The target is a glycosyltransferase from Enterobacteriaceae, with the sequence: MKVSIITVTYNSEKTLRDTLESIELQTYKDIEYIIIDGGSTDNTLKLINEVSTRVTKCLSESDNGIYDALNKGINLSTGDIIGFVHSDDLLARPDIIETIVSRFHETKADVVYGDLVLIINNNN

The starting nanobody is: QLQLVESGGGLVQAGGSMRLSCAASRNSNIIWMGWHRQAPGKQRELVAKISNYRPIYADSVKGRFTISRDNTKNTVYLQMNSLKVEDTAVYYCAALVLNEFENYWGQGTQVTVSS

Folding the sequences together gives this model.
């Protein structure tokens, strides 16, 4: 089961490292990590380049606000499940994604809430 | 268009060492570079990736392989030590570039480890 995680960022140099590292530490292997940057002018893009090896798609361009950036991320996603982790938030434990996937299998739910992960039961 | 050119493959005895190189044709806002491999009859698998400074390795190669990156030459290296017959594969260089939707792939270089 592929899990797409979307992080939207803009001028987030003070918080993004913790976000990126929380994704890097996940035990679940089949993660599509998508970063949508709104044209940052601080060290945000440098941090992505320093930290993330899990990123699979990274788009940096100006946007028309957070909903525009979220839509870009959704449109690029190919996962069976889509989740969102904001650039000032993080996944608190290394097993969060693995646990969410297990709960989806057990309950056959269309949506699982917790650490801002939504489940889509159709491939886009 | 970014081109990735691998070099350094060949035949080596088990327990030996080999170094692979992959040069990118230009500086194109490369997020990470890495190596994947495909053994006969198997799916392509990750070997190692490196962002600017942070490497990650597949469990099967950890402690034996070292990835490094020279950003001034847009080149990534894979030092392979204590080679095993199961390391025999075609090794592909890969890169993720900012604002690109697909990875770039090299043509591959054969690594053959004989017993």
């Amino acid at each position: 089961m592929k899990v797409s995680i979307i992080t939207v960022t803009y001028n987030s140099e003070k918080t993004l490292r913790d976000t990126l590292e929380s994704i890097e530490l996940q035990t679940y292997k089949d993660i599509e990590y998508i970063i949508i940057d709104g044209g940052s002018t601080d060290n945000t893009l440098k941090l992505i380049n320093e930290v993330s090896t899990r990123v699979t798609k990274c788009l940096s361009e100006s946007d028309n606000g957070i909903y525009d950036a979220l839509n870009k991320g959704i449109n690029l996603s190919t996962g069976d499940i889509i989740g969102f982790v904001h650039s000032d938030d993080l996944l608190a434990r290394p097993d969060i994604i693995e646990t969410i996937v297990s709960r989806f299998h057990e309950t056959k739910a269309d949506v699982v809430y917790g650490d801002l992960v939504l489940i889509i039961n159709n491939n886009n | 268009q970014l081109q990735l050119v691998e070099s350094g493959g060949g035949l080596v005895q088990a327990g030996g060492s080999m170094r692979l190189s992959c040069a990118a044709s230009r500086n194109s806002n490369i997020i990470w570079m890495g190596w994947h491999r495909q053994a006969p009859g198997k799916q392509r698998e990750l070997v190692a990736k490196i962002s600017n400074y942070r490497p990650i390795y597949a469990d099967s190669v950890k402690g034996r392989f070292t990835i490094s990156r020279d950003n001034t030459k847009n080149t990534v290296y894979l030092q392979m030590n204590s080679l095993k017959v199961e390391d025999t594969a075609v090794y592909y260089c890969a890169a993720l570039v900012l604002n690109e939707f697909e990875n770039y792939w090299g043509q591959g270089t054969q690594v053959t480890v004989s017993s």

Nothing here is measured in a laboratory; the structures and all effects on binding are a model's predictions.

What happens when the nanobody receives S51G/Y53Q/L96I? The predicted effect is negative. In the starting design, Ser51 in CDR2 hydrogen-bonds to the backbone of target Asn49 and Glu50, binder Tyr53 grazes that glutamate, and Leu96 in CDR3 rests against target Val55 and Thr56. The mutant cannot be placed reliably, so no single edit takes the blame.

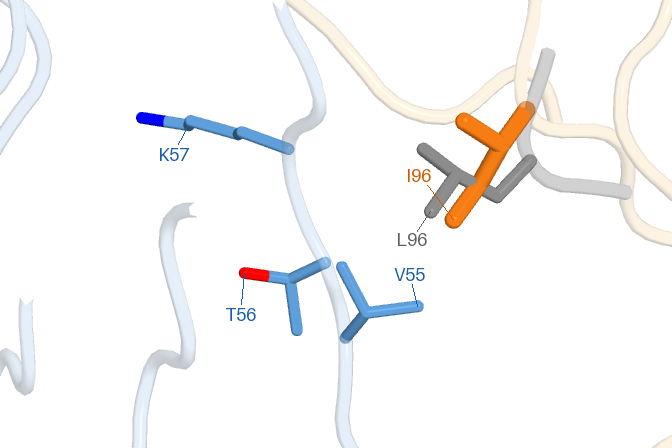
L96I is shown with the old side chain in gray, the new one in orange, and target Val55, Thr56 and Lys57 in blue. Throughout, dashed lines are the polar contacts of just the one model drawn; the text counts only contacts that most of the models share.

How does S51H/F101W/N103T fare? It scores below the starting design, which remains the incumbent. Besides replacing the serine, it enlarges CDR3's Phe101, which lies against target Leu76, and alters binder Asn103, which has no lasting contact. Its binding geometry is too uncertain to separate these effects.

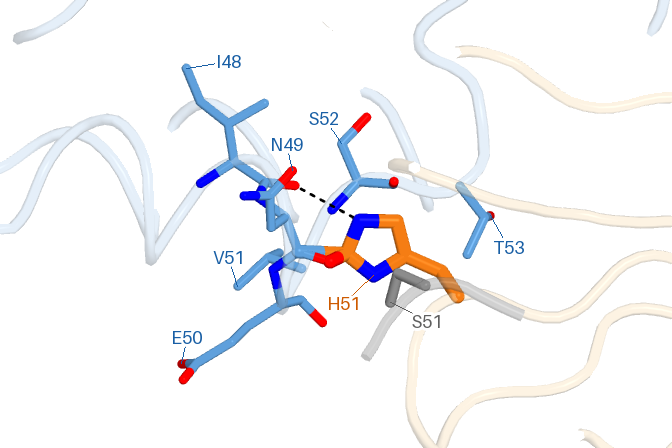
S51H appears beside target residues Ile48 to Thr53.

And S51H alone? Predicted affinity is lower, again without a dependable pose. Histidine may be unable to reproduce the hydrogen bonds that the small serine makes to the target backbone.

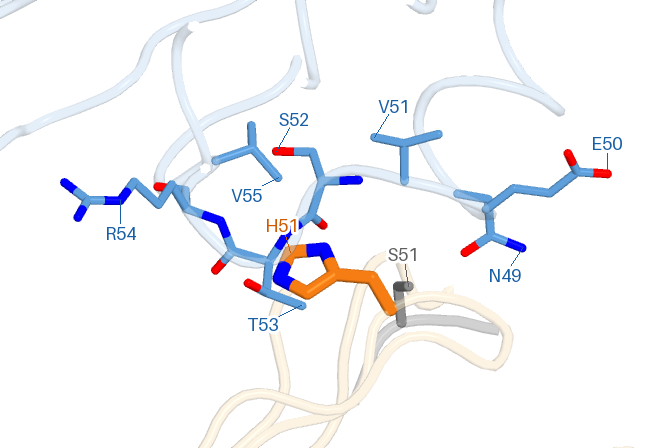
S51H is laid onto the incumbent's pose near target residues Asn49 to Val55.

What does N99D do in CDR3? It is predicted to be harmful. Binder Asn99 pairs backbone to backbone with Cys58 on a target strand, leans on the neighboring Leu59 and hydrogen-bonds to the backbone of target Ser60. The mutant's placement is unresolved, but aspartate adds a charge and lacks the amide's hydrogen-bond donor, and either change could suit this strand poorly.

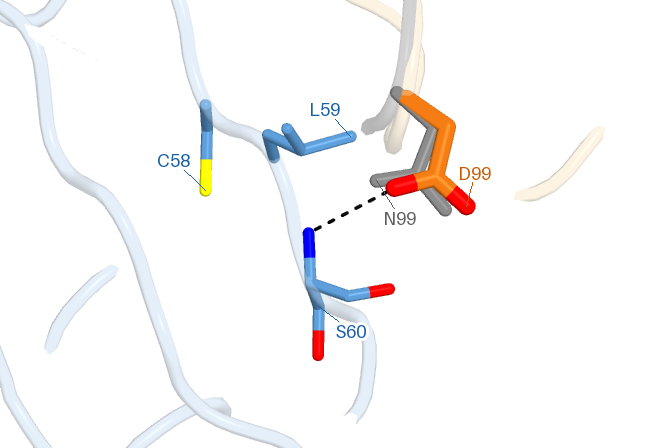
N99D is shown with target Cys58, Leu59 and Ser60.

What about Y53K in CDR2? This is a predicted gain, and the mutant becomes the incumbent. Lysine, like tyrosine, only brushes target Glu50, while binder Asn52 loses a hydrogen bond to target Asn49. The contacts do not explain the gain, though attraction between lysine and the nearby glutamate is plausible.

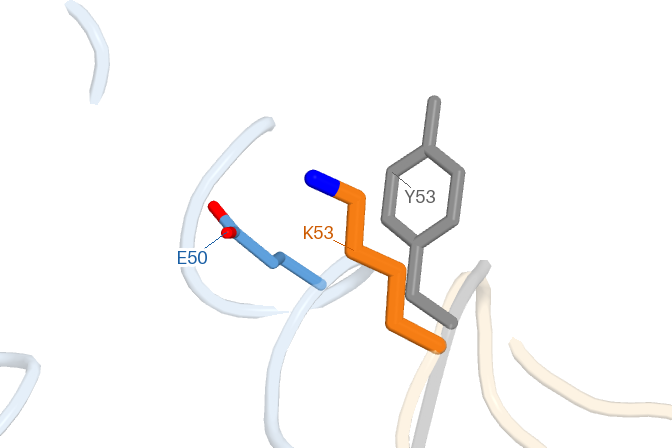
Y53K is shown beside target Glu50.

With Lys53 in place, where does L96F/F101L/E102D land? It scores far below the incumbent and has no reliable pose. These CDR3 edits reshape the side chains meeting target Val55, Thr56 and Leu76, and shorten a glutamate with no stable partner. Disturbed packing is a reasonable guess, since hydrophobic residues of different shapes need not be interchangeable.

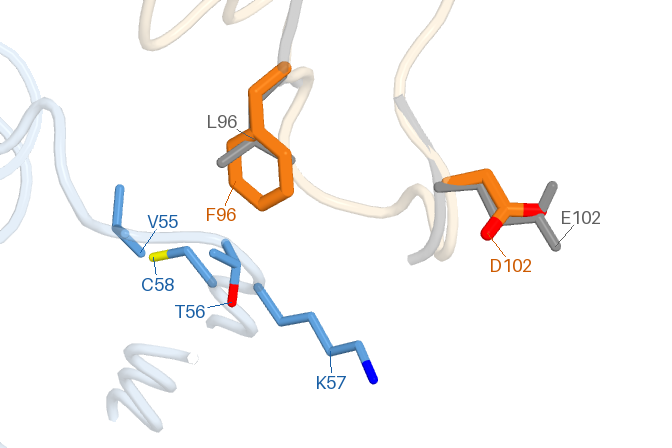
L96F/E102D is laid onto the incumbent's pose near target residues Val55 to Cys58.

How does CDR1 take I31T? The result is a predicted loss. Binder Ile31 sits against target Cys58, whereas threonine only skims target Ile48, Asn49, Ser52 and Val55. The smaller, more polar side chain appears to surrender a nonpolar contact without gaining a firm replacement.

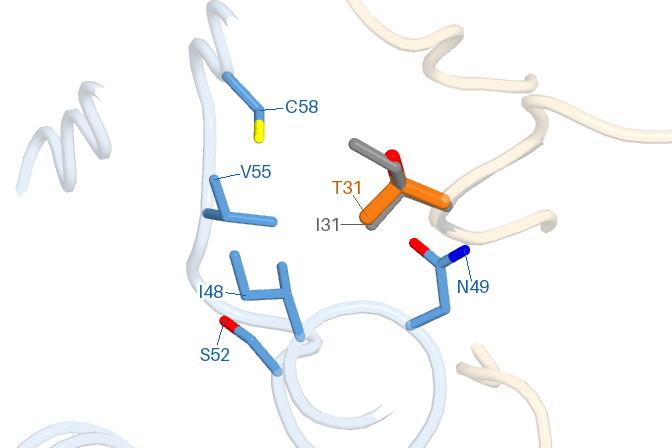
I31T appears among target Ile48, Asn49, Ser52, Val55 and Cys58.

What comes of I50G/S51Y/F101M? Predicted affinity is higher, and all three edits carry forward. Binder position 50 still grazes target Thr53, the tyrosine gives up serine's bond to target Glu50, and methionine takes over the contact with target Leu76.

CDR2 also rearranges. Its Asn52 trades backbone pairing with target Asn49 for hydrogen bonds to target Thr53 and the Glu50 backbone. That threonine gains a bond from the backbone of binder Arg54 but loses its packing with binder Trp32. The new bonds may offset the losses, though no edit can be credited individually.

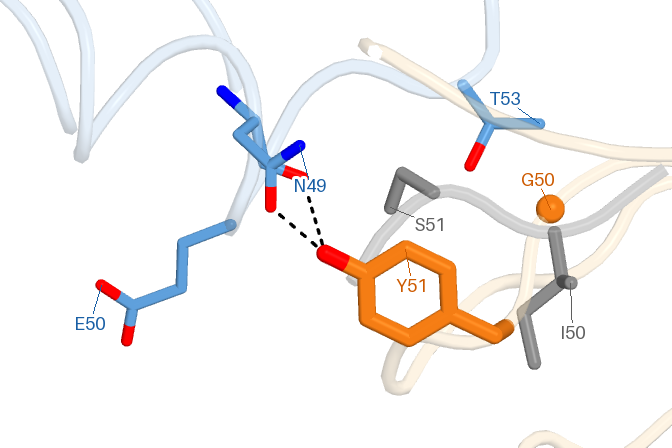
S51Y/I50G is shown near target Asn49, Glu50 and Thr53, with the old binder laid onto the new pose.

From here, what is the effect of Y51S/I56N/L96N? It is predicted to be negative. Serine regains its bond to the backbone of target Glu50, but the recently formed CDR2 bonds disappear. Binder Ile56 packed against target Thr53 and Arg54, and its replacement scarcely reaches the threonine. Binder Asn96 exchanges leucine's packing for a hydrogen bond to the backbone of target Thr56, perhaps a poor trade for nonpolar contact.

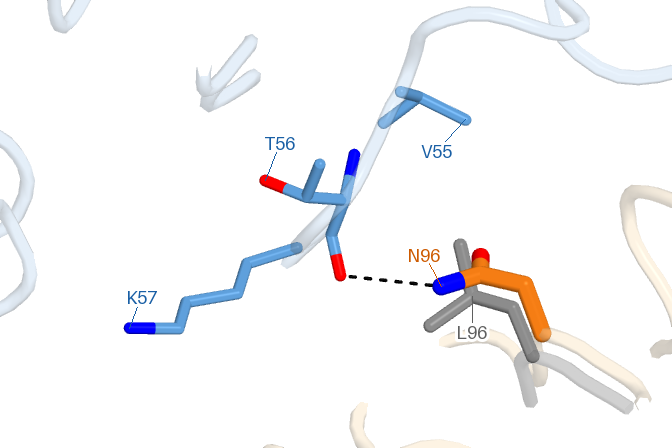
L96N is shown with target Val55, Thr56 and Lys57.

How does G50F/Y51F/L96Q compare? The predicted loss is large, and no trustworthy pose emerges. Binder positions 50 and 51 had little contact to lose, but a ring replacing glycine could crowd CDR2. Glutamine also puts a polar group where leucine met target Val55 and Thr56.

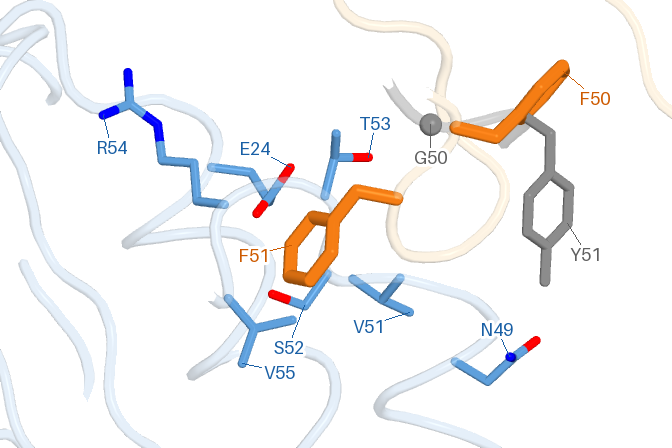
Y51F/G50F is laid onto the incumbent's pose near target Glu24, Asn49 and Val51 to Val55.

What if the edits are Y51S/N52E/I56L? The mutant scores below the incumbent. Binder Asn52 hydrogen-bonded to target Thr53 and the backbone of Glu50 and Val51, while glutamate holds no lasting contact, possibly because this patch is already acidic. The serine finds no partner either, and leucine only brushes target Thr53 where isoleucine packed.

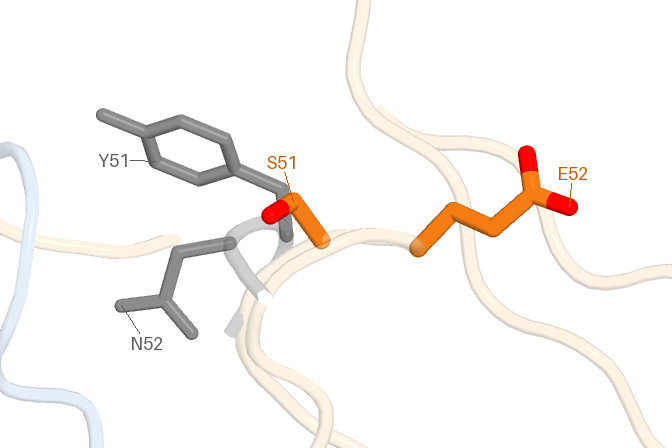
N52E/Y51S is shown with the old binder laid onto the new pose and no target residues drawn.

And G50I/Y51S/I56N? This combination is predicted to be helpful and becomes the incumbent, retaining Lys53 and Met101. Binder Ile50 hardly touches the target, but Ser51 again bonds to the backbone of target Glu50, and binder Asn56 both packs against and hydrogen-bonds to target Thr53.

The earlier arrangement returns in place of the alternative CDR2 bonds: binder Trp32, Asn52 and Arg54 recover their contacts with target Thr53, Asn49 and Glu24, respectively. Since Y51S/I56N scored lower alongside Gly50 and Asn96, binder Ile50, Leu96 or both probably matter here.

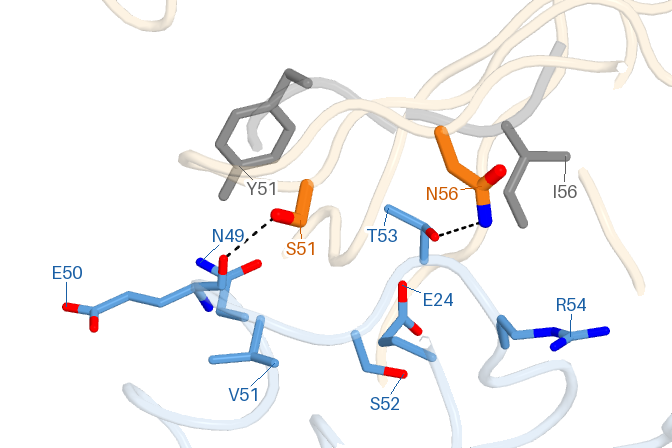
I56N/Y51S appears with target Glu24 and Asn49 to Arg54.

What follows from I31Q/S51R/L96S? Predicted affinity is much lower. Polar residues replace the hydrophobic side chains touching target Cys58, Val55 and Thr56, and a long arginine replaces the hydrogen-bonding serine. Any of these could contribute, and the mutant cannot be positioned with confidence.

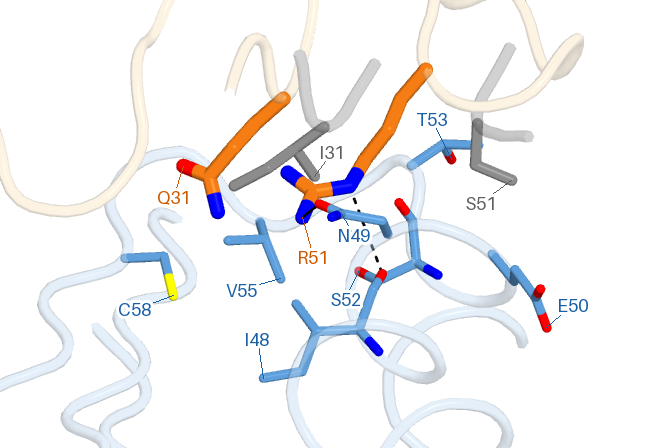
S51R/I31Q is shown with target residues including Asn49, Glu50, Thr53 and Cys58.

How does CDR2 respond to K49L/N52Y/R54V? The predicted effect is strongly negative. Leucine keeps binder Lys49's packing against target Thr53 but cannot make its hydrogen bond to the backbone there. Valine loses binder Arg54's salt bridge to target Glu21 and its packing against Glu24 and Val51. Tyrosine preserves the contacts with target Asn49, so suspicion falls mainly on the two lost basic residues.

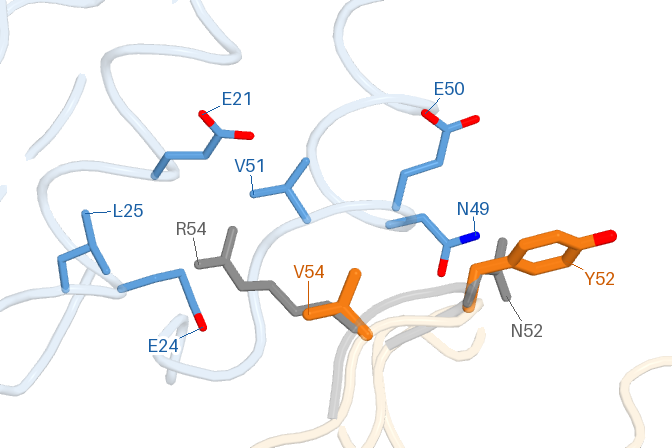
R54V/N52Y appears near target Glu21, Glu24, Leu25 and Asn49 to Val51.

Where does S51G/N56L/M101L rank? It scores below the incumbent. Binder Leu101 still meets target Leu76, but the two CDR2 edits reduce hydrogen bonding with target Glu50 and Thr53 to glancing contacts in that area. Lost polar contacts or a looser, glycine-containing loop might be responsible.

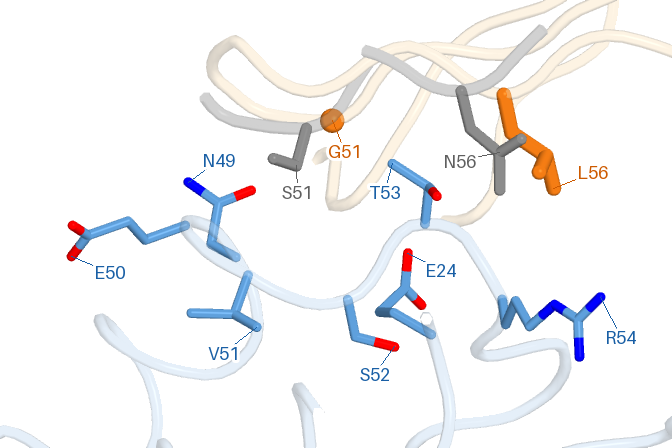
S51G/N56L is shown with target Glu24 and Asn49 to Arg54.

What about S51G/N52R/M101F? It brings a large predicted loss. Glycine again drops the bond to target Glu50, yet arginine keeps the backbone pairing and packing with target Asn49, and phenylalanine still reaches target Leu76. The contacts alone do not account for so steep a fall.

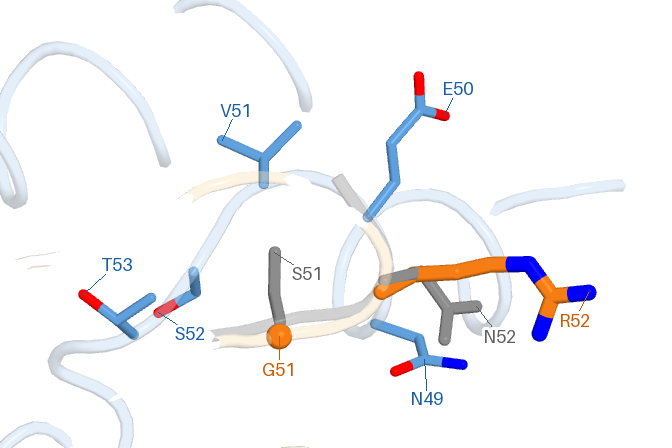
S51G/N52R appears beside target residues Asn49 to Thr53.

What does N56L do by itself? It is predicted to be harmless, scoring about level with the incumbent, which keeps its place. Leucine packs against target Thr53 without asparagine's hydrogen bond, and binder Arg54 moves its salt bridge from target Glu21 to Glu24. The hydrogen bond thus seems dispensable, which points to the other two edits in S51G/N56L/M101L.

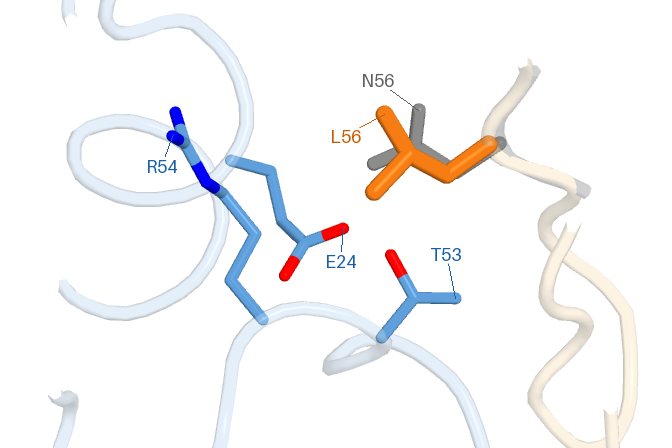
N56L is shown with target Glu24, Thr53 and Arg54.

How does N52Q/L96F/M101L fare? It scores far below the incumbent, with its placement unresolved. The edits alter the residues meeting target Asn49, Val55, Thr56 and Leu76. Both mutants combining binder Phe96 with Leu101 show large predicted losses, suggesting a poor fit in CDR3 without isolating either edit.

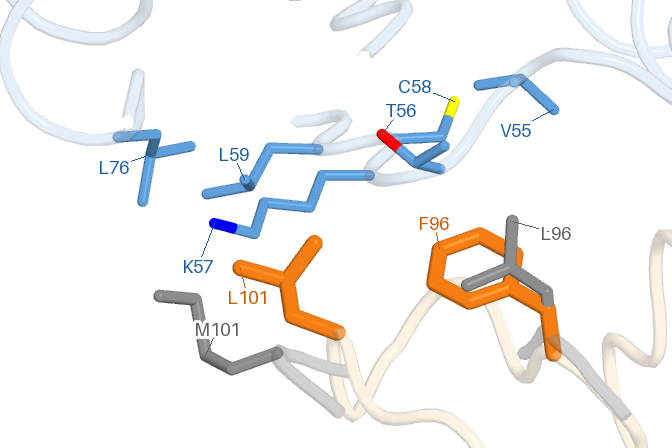
L96F/M101L is laid onto the incumbent's pose near target Val55 to Leu59 and Leu76.

And K49L on its own? It is predicted to be very harmful. Binder Lys49 lies against target Thr53 and hydrogen-bonds to its backbone, and with leucine no dependable pose remains. Together with the bond lost in K49L/N52Y/R54V, this suggests that lysine's charged tip helps anchor the interface.

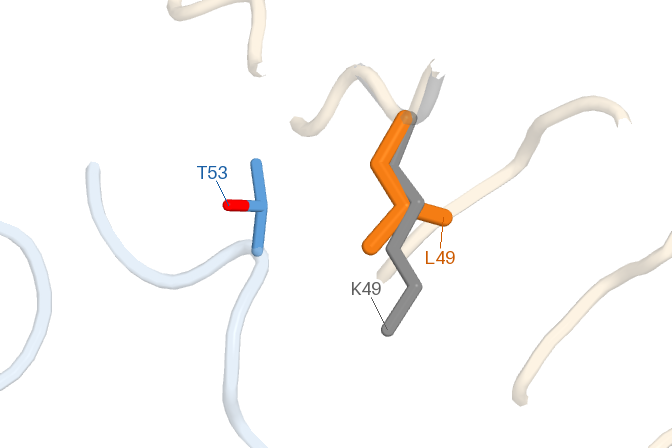
K49L is laid onto the incumbent's pose beside target Thr53.

The best design overall is the incumbent produced by G50I/Y51S/I56N, which differs from the start by Y53K/I56N/F101M. It scores far above the start, and its modelled interface is moderately confident. Its sequence is: QLQLVESGGGLVQAGGSMRLSCAASRNSNIIWMGWHRQAPGKQRELVAKISNKRPNYADSVKGRFTISRDNTKNTVYLQMNSLKVEDTAVYYCAALVLNEMENYWGQGTQVTVSS

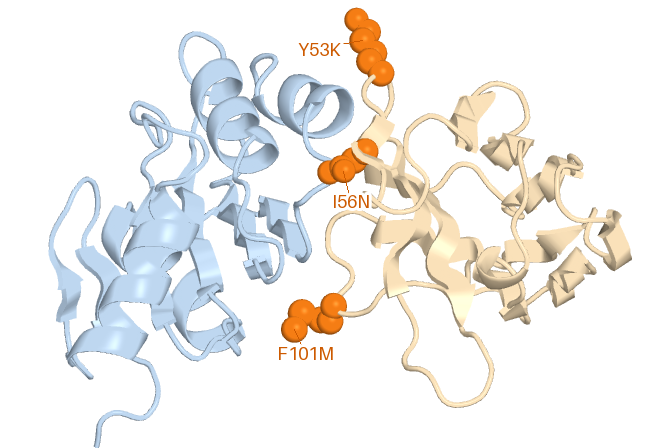
The whole final complex shows the target in pale blue and the binder in pale orange, with side chains that differ from the start as orange spheres.

So what does this target want from a binder? Around its Thr53 loop, the predictions favor a hydrogen-bonding lysine at binder position 49. Binder Trp32, never varied, also grips this loop, and position 56 accepts either asparagine or leucine. Along the adjoining helix, they favor small polar residues, binder Ser51 and Asn52, bonding to the target backbone, although Tyr51 is tolerated in a mutant with Gly50. Basic side chains suit the acidic surface: in the final model, binder Lys53 and Arg54 form salt bridges with target Glu50 and Glu21.

Along the target's stretch from Val55 to Ser60, the predictions favor aliphatic packing by binder Ile31, Leu96 and the unvaried Leu98, with a neutral Asn99 pairing with the strand. Nearby, methionine or phenylalanine at binder position 101 covers target Leu76. The clearest edits to avoid are K49L, I31T, S51H and N99D, each a predicted loss alone. Replacing binder Leu96 or Asn52, or putting glycine at position 51, also looks unfavorable, though that evidence comes only from combined edits.